Shaping an antibody Fv against a winged helix-turn-helix regulator

The starting design is an antibody Fv modelled against a winged helix-turn-helix transcriptional regulator from Actinomycetes. Its heavy chain lies mainly along the target's strands, and its light chain mainly along a helix. All structures and binding effects here are computed, not measured. Each chain is numbered sequentially, without an antibody numbering scheme.

Target: MNDENPQLAPYAAVSLIFSALSNPARSAIVHRLTESPCYVGELVEHLELSQPLVSQHLKVLRQANLVQAVRHGRQSRYQLMDEHVTHLFLDALHHTHEHAAQDREEELHDDDSVES

Starting design: VH: DVQLQESGPSLVKPSQTLSLTCSVTGDPISVNQWSWIRKFPGNRLEYMGFVKNNGNTYYNPSLKSRISITRDTSKNQYYLDLNSVTTEDTATYYCANLFLGYWGQGTLVTVSA VL: DIVLTQSPATLSVTPGNSVSLSCRASQSVSIYLHWYQQKSHESPRLLIKYASKLESGIPSRFSGSGSGTDFTLSINSVETEDFGMYFCQQSLDYPRTFGGGTKLEIK

In silico complex, binder last:
Amino acid sequence: MNDENPQLAPYAAVSLIFSALSNPARSAIVHRLTESPCYVGELVEHLELSQPLVSQHLKVLRQANLVQAVRHGRQSRYQLMDEHVTHLFLDALHHTHEHAAQDREEELHDDDSVES
Amino acid sequence: DVQLQESGPSLVKPSQTLSLTCSVTGDPISVNQWSWIRKFPGNRLEYMGFVKNNGNTYYNPSLKSRISITRDTSKNQYYLDLNSVTTEDTATYYCANLFLGYWGQGTLVTVSA
Amino acid sequence: DIVLTQSPATLSVTPGNSVSLSCRASQSVSIYLHWYQQKSHESPRLLIKYASKLESGIPSRFSGSGSGTDFTLSINSVETEDFGMYFCQQSLDYPRTFGGGTKLEIK
């Protein structure tokens, strides 16, 4: 079925990016790759996930153009596709931390006035 | 594992073109984004521009009419050409990948008659 | 261009004491602020990226904080190898820009 709503068609590619990131394991992989490129084994160790599962997640991320593999000798090293992916993810993460920190700060102020 | 090394003349006369080469080992330059940065006397750093994995370039507007950054993926090298130099272009020139934090050693280029 | 203003320009410290270096941006750069060390005759060395992430191989006495326009690099218990220049750099927008630097020197 190729009859997509033309008002929505321009958003298909960006929707795939967010779909790929809607999984906590894939988000954790992207977060780790914001720090430095990684081999699959390093991601396995860091995330404490099985290698088949990490490889499956990397495939999903690669198909969404969020990560790329760079050949380094006998192994491939994974990195984020570009700095736009880094900014997208870190902006989202920073947003969640600001709200969590603000909520915690407000609770501490209220709790500091607690009598007992 | 990734290393960058600048090479080229250390002395260039005013009005000539400054041409530098960055040789990259450890990663292919067809991946990532590769930049030129210069440090003037007095420790001011200026971002000059980049060439990225698809061959597209960005040039700092302050240099746009004078700067060209190109690459040769078969040699794993990228290049800086800065036209019509003056003594104000005297600086240490670095090649770099700022995304991954890699810098060359830098090469001092003096522009003097 | 986003202007990064570093202060102080020079900071004299006795080894063993702790210091903080300031970088202020002319507009918000969110967390896209990085810190470099550069010693005489060396290339810049990345210390901290994205405001607070310590680069691999950098001693834990270095730390970074801040977001938006105000950023701080802290060095806990300065060692003699830490003397040199420190630069901040923003990666929110092009051209990338650098602060004017802070020289850390022995008191």

In heavy-chain CDR-H1, D27 pairs with target H72 and R77, and N32 hydrogen-bonds to Q79. In CDR-H3, F99 rests on target E83 and L100 on P37. Light-chain I31, Y32 and Y50 cover the target helix from T86 to H94, while light-chain K49 meets target E35. Each candidate is compared with the parent sequence, the best design so far.

What does heavy-chain F99->S + light-chain Y94->V do?

Result: Predicted binding is weaker, and no reliable pose emerges. Both changes remove aromatic rings near target E83, so lost packing may be responsible.

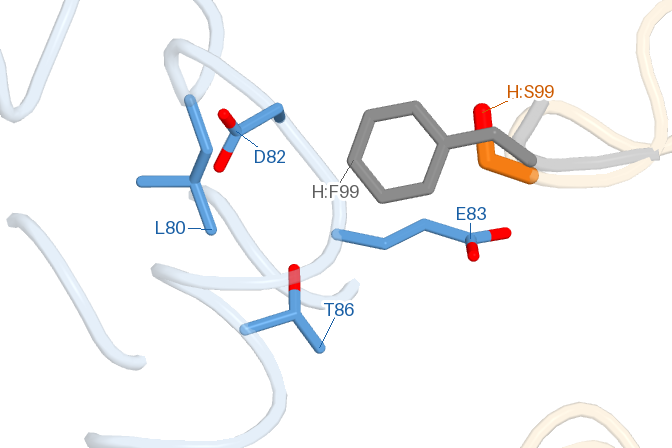
Heavy-chain F99->S near target L80, D82, E83 and T86, with the old side chain gray, the new one orange and target residues blue. Dashes in these pictures mark polar contacts in a single prediction; the text follows the consensus of the predictions, so the two can differ.

How does heavy-chain D27->N + light-chain Y32->F fare?

Result: It is predicted to bind worse, with no dependable placement. Asparagine lacks the charge for the salt bridge to target R77, and phenylalanine lacks the hydroxyl for hydrogen bonding around target D91. Either loss could matter.

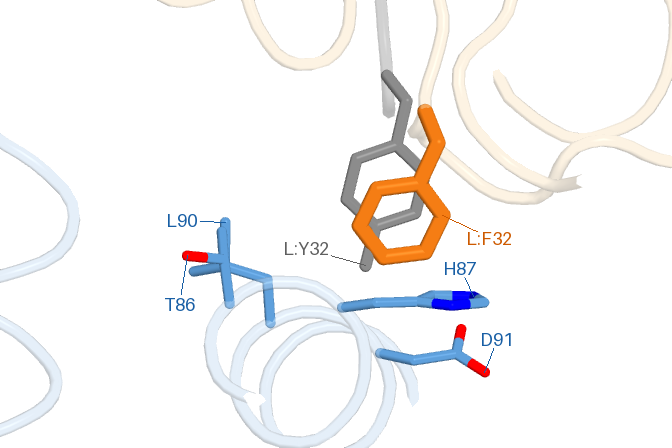
Light-chain Y32->F near target H87, L90 and D91.

What follows from heavy-chain N53->R + light-chain R96->K?

Result: Predicted binding is stronger, and both changes carry forward. The long arginine reaches target M81, packing against it and hydrogen-bonding to its backbone, where asparagine had no lasting contact. Lysine preserves the salt bridge to target E83. The added reach plausibly helps, though it is not tested alone.

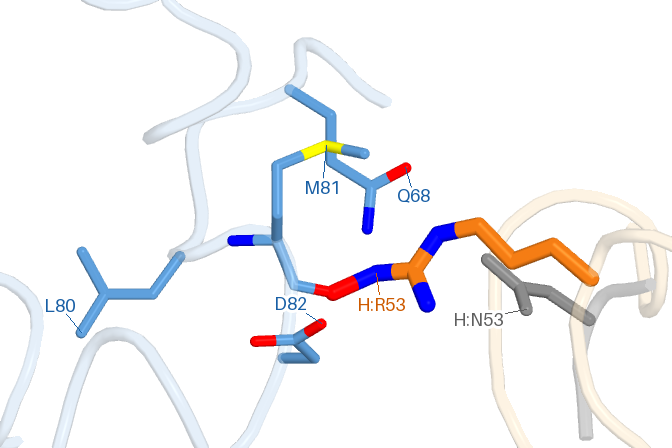
Heavy-chain N53->R near target Q68, M81 and D82.

What about heavy-chain Y102->D + light-chain S30->E?

Result: The pair is predicted to diminish binding. The glutamate sits close to target D91, suggesting repulsion between acids, and the aspartate loses tyrosine's faint contact with target R77.

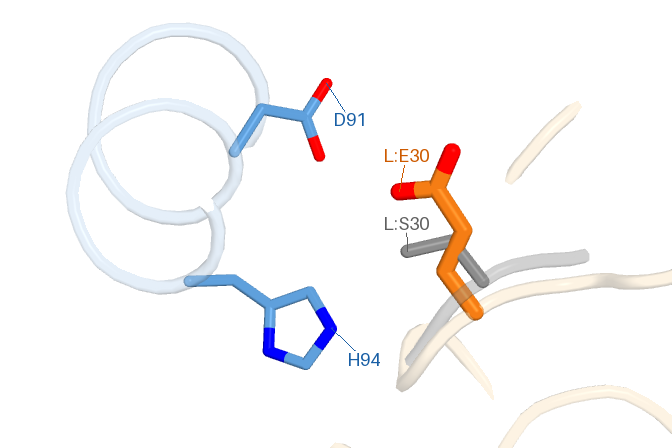
Light-chain S30->E near target D91 and H94.

How does heavy-chain F99->M + L100->Y compare?

Result: This candidate is predicted to bind better and becomes the parent sequence. Flexible methionine adds target L80 to the existing packing on D82 and E83, and tyrosine covers target S36 as well as P37. The broader coverage may outweigh the loss of heavy-chain R53's hydrogen bond.

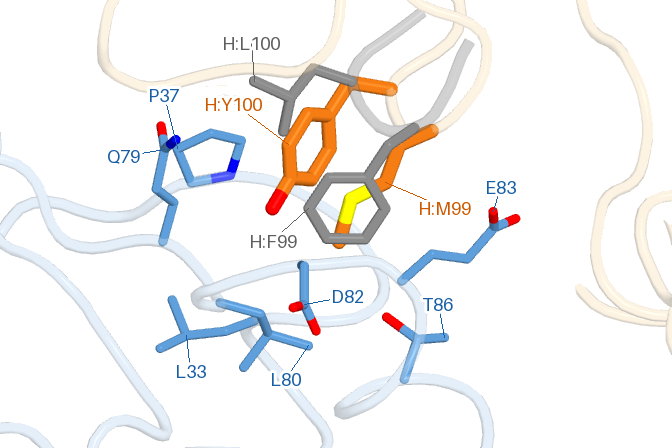
Heavy-chain F99->M + L100->Y near target P37, L80, D82 and E83.

What happens with heavy-chain V31->N + light-chain Y32->E?

Result: Predicted binding is much weaker, and the Fv adopts a different pose. Heavy-chain position 31 loses its contacts with target Q68, V70 and Q79. The glutamate leaves tyrosine's site at target H87, L90 and D91 for H97 and R104, perhaps because an acid is unwelcome beside D91.

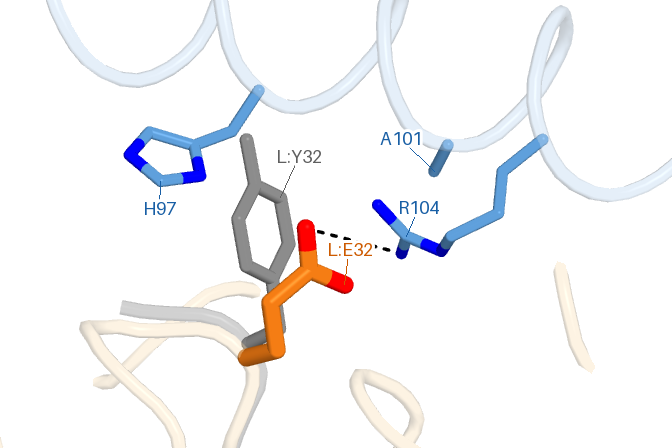
Light-chain Y32->E near target H97, A101 and R104, with the old binder overlaid on the new pose.

What is the effect of heavy-chain G26->E + light-chain L92->K?

Result: The changes are predicted to boost binding, and both are kept. The contacts do not explain why: position 26 loses its backbone hydrogen bond to target H72, and lysine, like leucine, only grazes target H87.

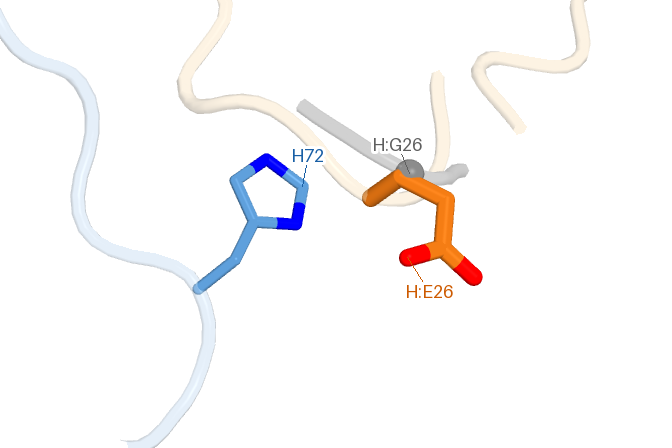
Heavy-chain G26->E near target H72.

How does heavy-chain N32->Y + Y100->T + light-chain K49->E + Y50->R fare?

Result: It is predicted to bind far worse, and the model cannot place it with confidence. The original residues engage target Q79, P37, E35 and L90, respectively. An acid facing E35 may be costly, but so may any of the other changes.

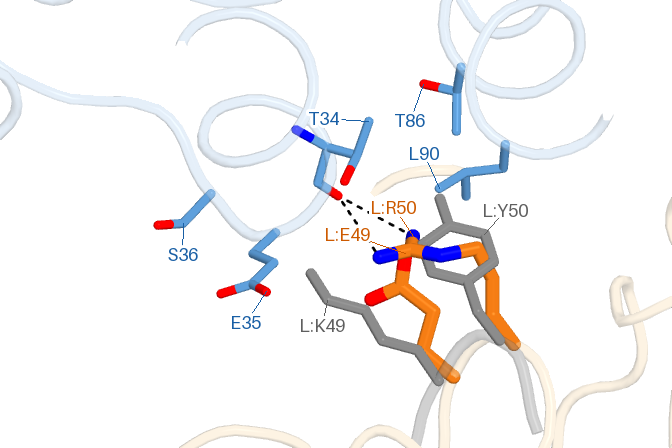
Light-chain Y50->R + K49->E near target E35, T86 and L90.

What does heavy-chain Y102->W + light-chain Y32->K do?

Result: Predicted binding is weaker. Tryptophan gains packing on target P37, and lysine forms a salt bridge with target D91. However, tyrosine's packing on target L90 and D91 and its backbone hydrogen bonds disappear, suggesting that a charge pair cannot replace them.

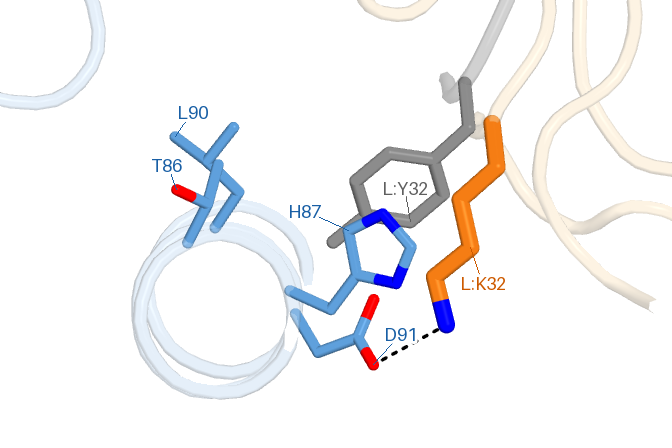
Light-chain Y32->K near target H87, L90 and D91.

What about light-chain S30->A + Y32->G + Y50->S + Y94->R?

Result: The set is predicted to diminish binding sharply, leaving no trustworthy pose. Two rings covering the target helix are gone, as is the tyrosine that now hydrogen-bonds to target E83. Small residues probably leave the helix poorly covered.

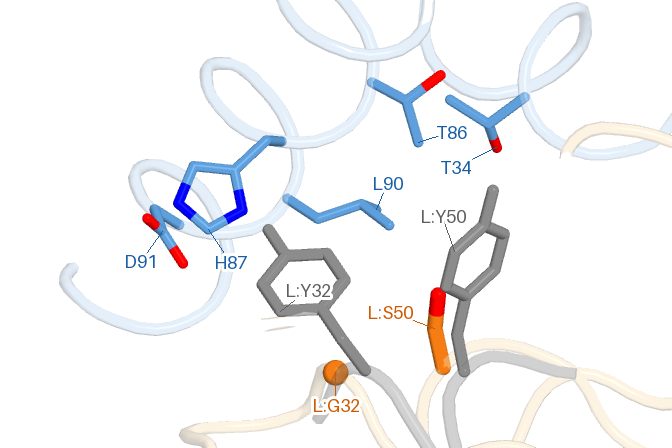
Light-chain Y32->G + Y50->S near target T86, H87, L90 and D91.

What follows from heavy-chain Y100->D + Y102->S?

Result: Predicted binding is far weaker. Neither short polar residue keeps a lasting contact. Y100 packed against target S36 and P37 whereas Y102 only brushed P37, making Y100 the likelier loss.

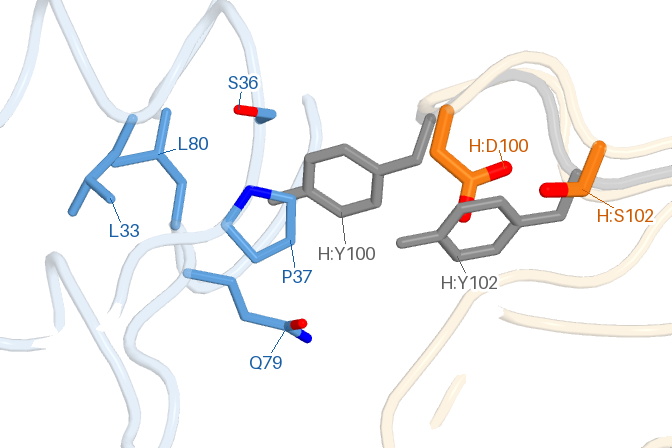
Heavy-chain Y100->D + Y102->S near target S36 and P37.

How does heavy-chain R53->N + Y100->N compare?

Result: It is predicted to bind worse. N53 hydrogen-bonds to target Q68 and the M81 backbone, but arginine's packing on M81 is lost. N100 keeps target P37 and loses S36, and heavy-chain V31 loses two backbone hydrogen bonds. The new polar contacts apparently do not compensate.

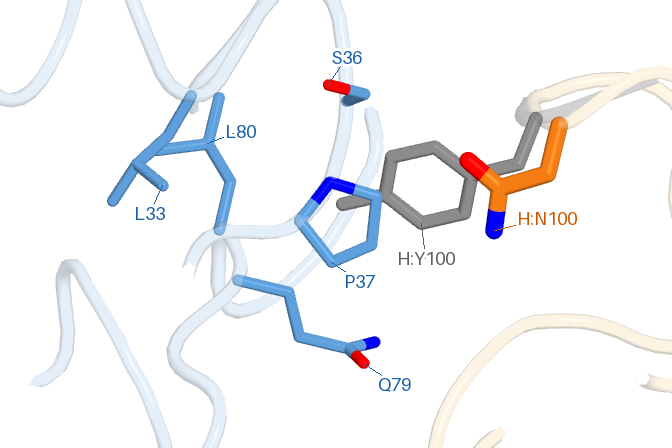
Heavy-chain Y100->N near target S36, P37 and Q79.

What happens with heavy-chain N32->R + light-chain Y50->N?

Result: Predicted binding is much weaker. Arginine keeps the hydrogen bond to target Q79 but brings positive charge close to target R77. Asparagine retains packing on target L90 but loses T86. Repulsion and reduced coverage may both contribute.

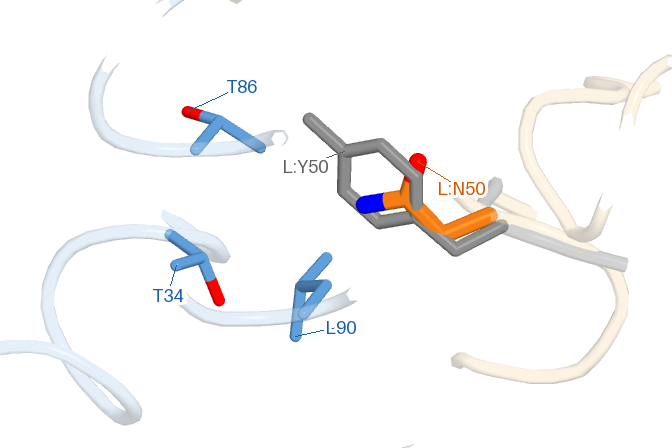
Light-chain Y50->N near target T34, T86 and L90.

What is the effect of heavy-chain K52->D + light-chain K49->I + K53->T + E55->Q?

Result: The set is predicted to boost binding, and all four changes carry forward. I49 and T53 still pack on target E35, though the lysines' hydrogen bond and salt bridge are gone. Q55 grazes E35, and position 52 has no lasting contact before or after. Heavy-chain Y100 gains packing on target E35 and a hydrogen bond to the L33 backbone, so smaller neighbors may let it settle more closely.

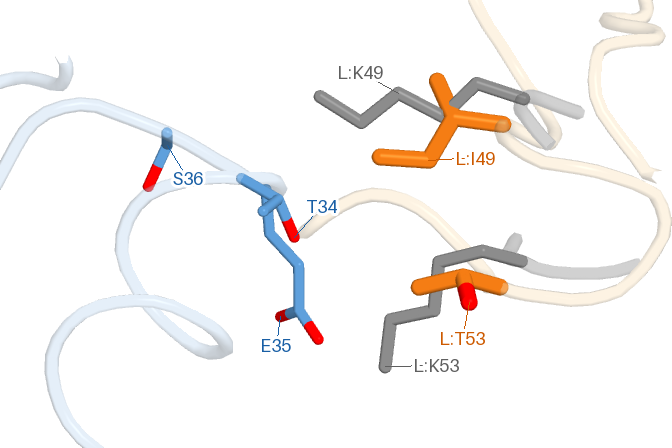
Light-chain K49->I + K53->T near target T34, E35 and S36.

How does heavy-chain E26->G + M99->I + Y100->N + light-chain K96->R fare?

Result: It is predicted to bind far worse. Glycine regains its hydrogen bond to target H72, and arginine keeps the salt bridge to target E83. But isoleucine packs only on E83, and asparagine only on target P37, without tyrosine's bonds to the target L33 and L80 backbones. The shrunken CDR-H3 footprint is the likeliest cause.

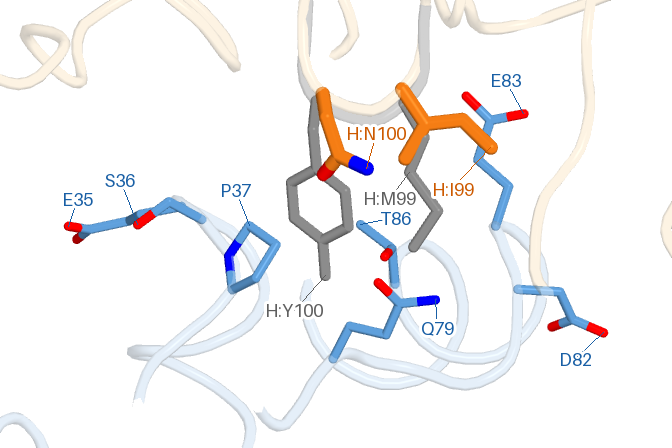
Heavy-chain Y100->N + M99->I near target E35, P37, D82 and E83.

What does light-chain S30->T + I31->F + Y32->L + S91->Y do?

Result: Predicted binding is much weaker. T30 makes no lasting contact, F31 loses target L90, L32 keeps only packing on target H87, and Y91 loses the backbone hydrogen bond to H87. Light-chain Y50 picks up target D91, apparently too little to make up for these losses.

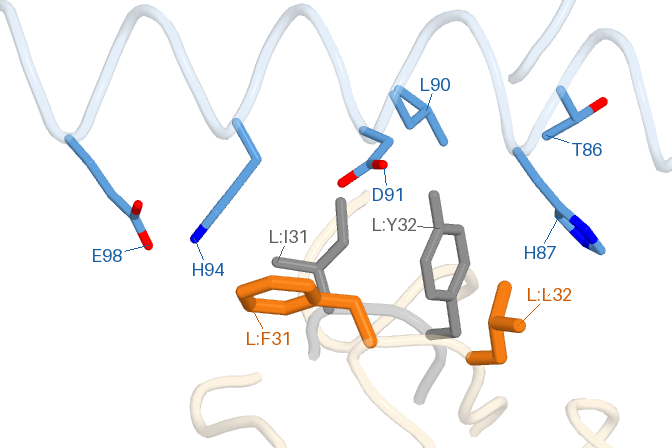
Light-chain Y32->L + I31->F near target H87, L90, D91 and H94.

What about light-chain K92->N + Y94->F?

Result: The pair is predicted to diminish binding greatly. Phenylalanine cannot make tyrosine's hydrogen bond to target E83, and asparagine loses a faint contact with target H87. Light-chain I31 and Y32 also slip off target L90, suggesting that this loop helps position its neighbor.

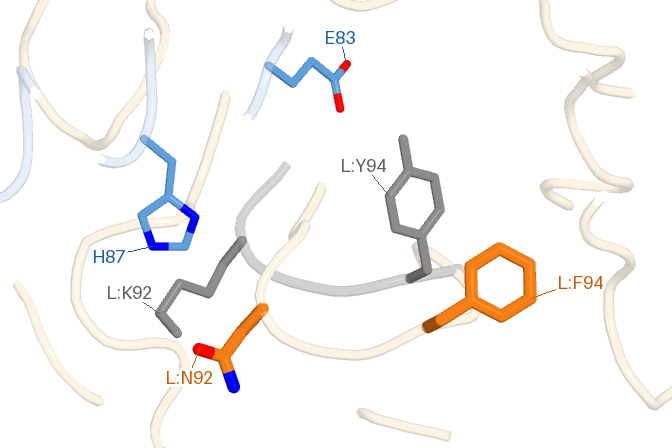
Light-chain Y94->F + K92->N near target E83 and H87.

What follows from heavy-chain L98->N + Y100->R + Y102->W + light-chain Y94->F?

Result: This candidate is predicted to bind far worse. Arginine touches target P37 and hydrogen-bonds to Q79, but lacks tyrosine's wider packing and backbone bonds. F94 again loses the bond to target E83, while N98 and W102 add little or no contact. Both tyrosine losses at positions 100 and 94 plausibly contribute.

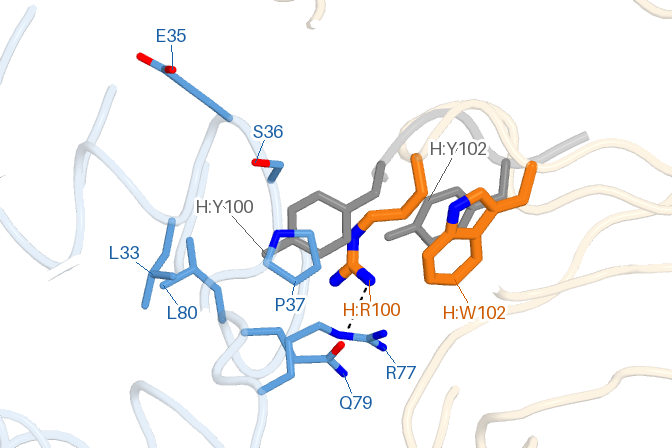
Heavy-chain Y100->R + Y102->W near target P37, R77 and Q79.

The best design combines heavy-chain G26->E + K52->D + N53->R + F99->M + L100->Y with light-chain K49->I + K53->T + E55->Q + L92->K + R96->K. It is predicted to bind far better than the start, with a confidently modelled interface.

Final design: VH: DVQLQESGPSLVKPSQTLSLTCSVTEDPISVNQWSWIRKFPGNRLEYMGFVDRNGNTYYNPSLKSRISITRDTSKNQYYLDLNSVTTEDTATYYCANLMYGYWGQGTLVTVSA VL: DIVLTQSPATLSVTPGNSVSLSCRASQSVSIYLHWYQQKSHESPRLLIIYASTLQSGIPSRFSGSGSGTDFTLSINSVETEDFGMYFCQQSKDYPKTFGGGTKLEIK

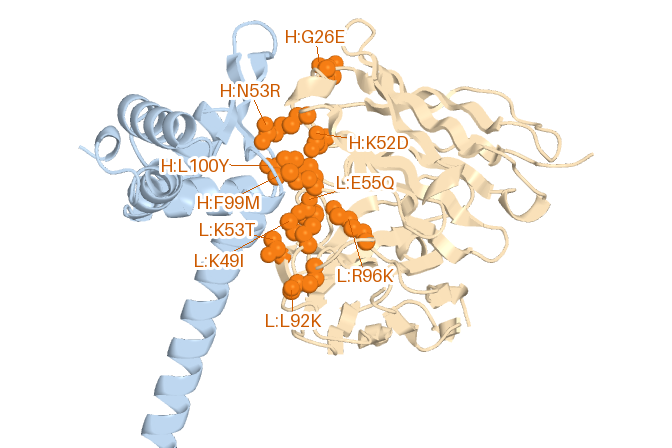
The final complex, with the target pale blue, the binder pale orange and side chains that differ from the start shown as orange spheres.

Because changes always come in groups, preferences at single positions remain inferences. On the heavy chain, the predictions favor tyrosine at 100 to span target E35 to P37 and bond to nearby backbone, flexible methionine at 99 across target L80, D82 and E83, and a long basic residue at 53 by target M81 and D82. Acidic D27, compact V31 and neutral N32 suit the target's strands.

On the light chain, they favor I31, Y32 and Y50 over the helix around target L90, with S91's backbone bonding to target H87. Y94's hydroxyl and a positive charge at 96 meet target E83, and compact uncharged residues at 49 and 53 suit target E35. The predictions disfavor acids beside target D91, positive charge beside target R77, and replacing tyrosines that supply packing or hydrogen bonds, even in exchange for a salt bridge.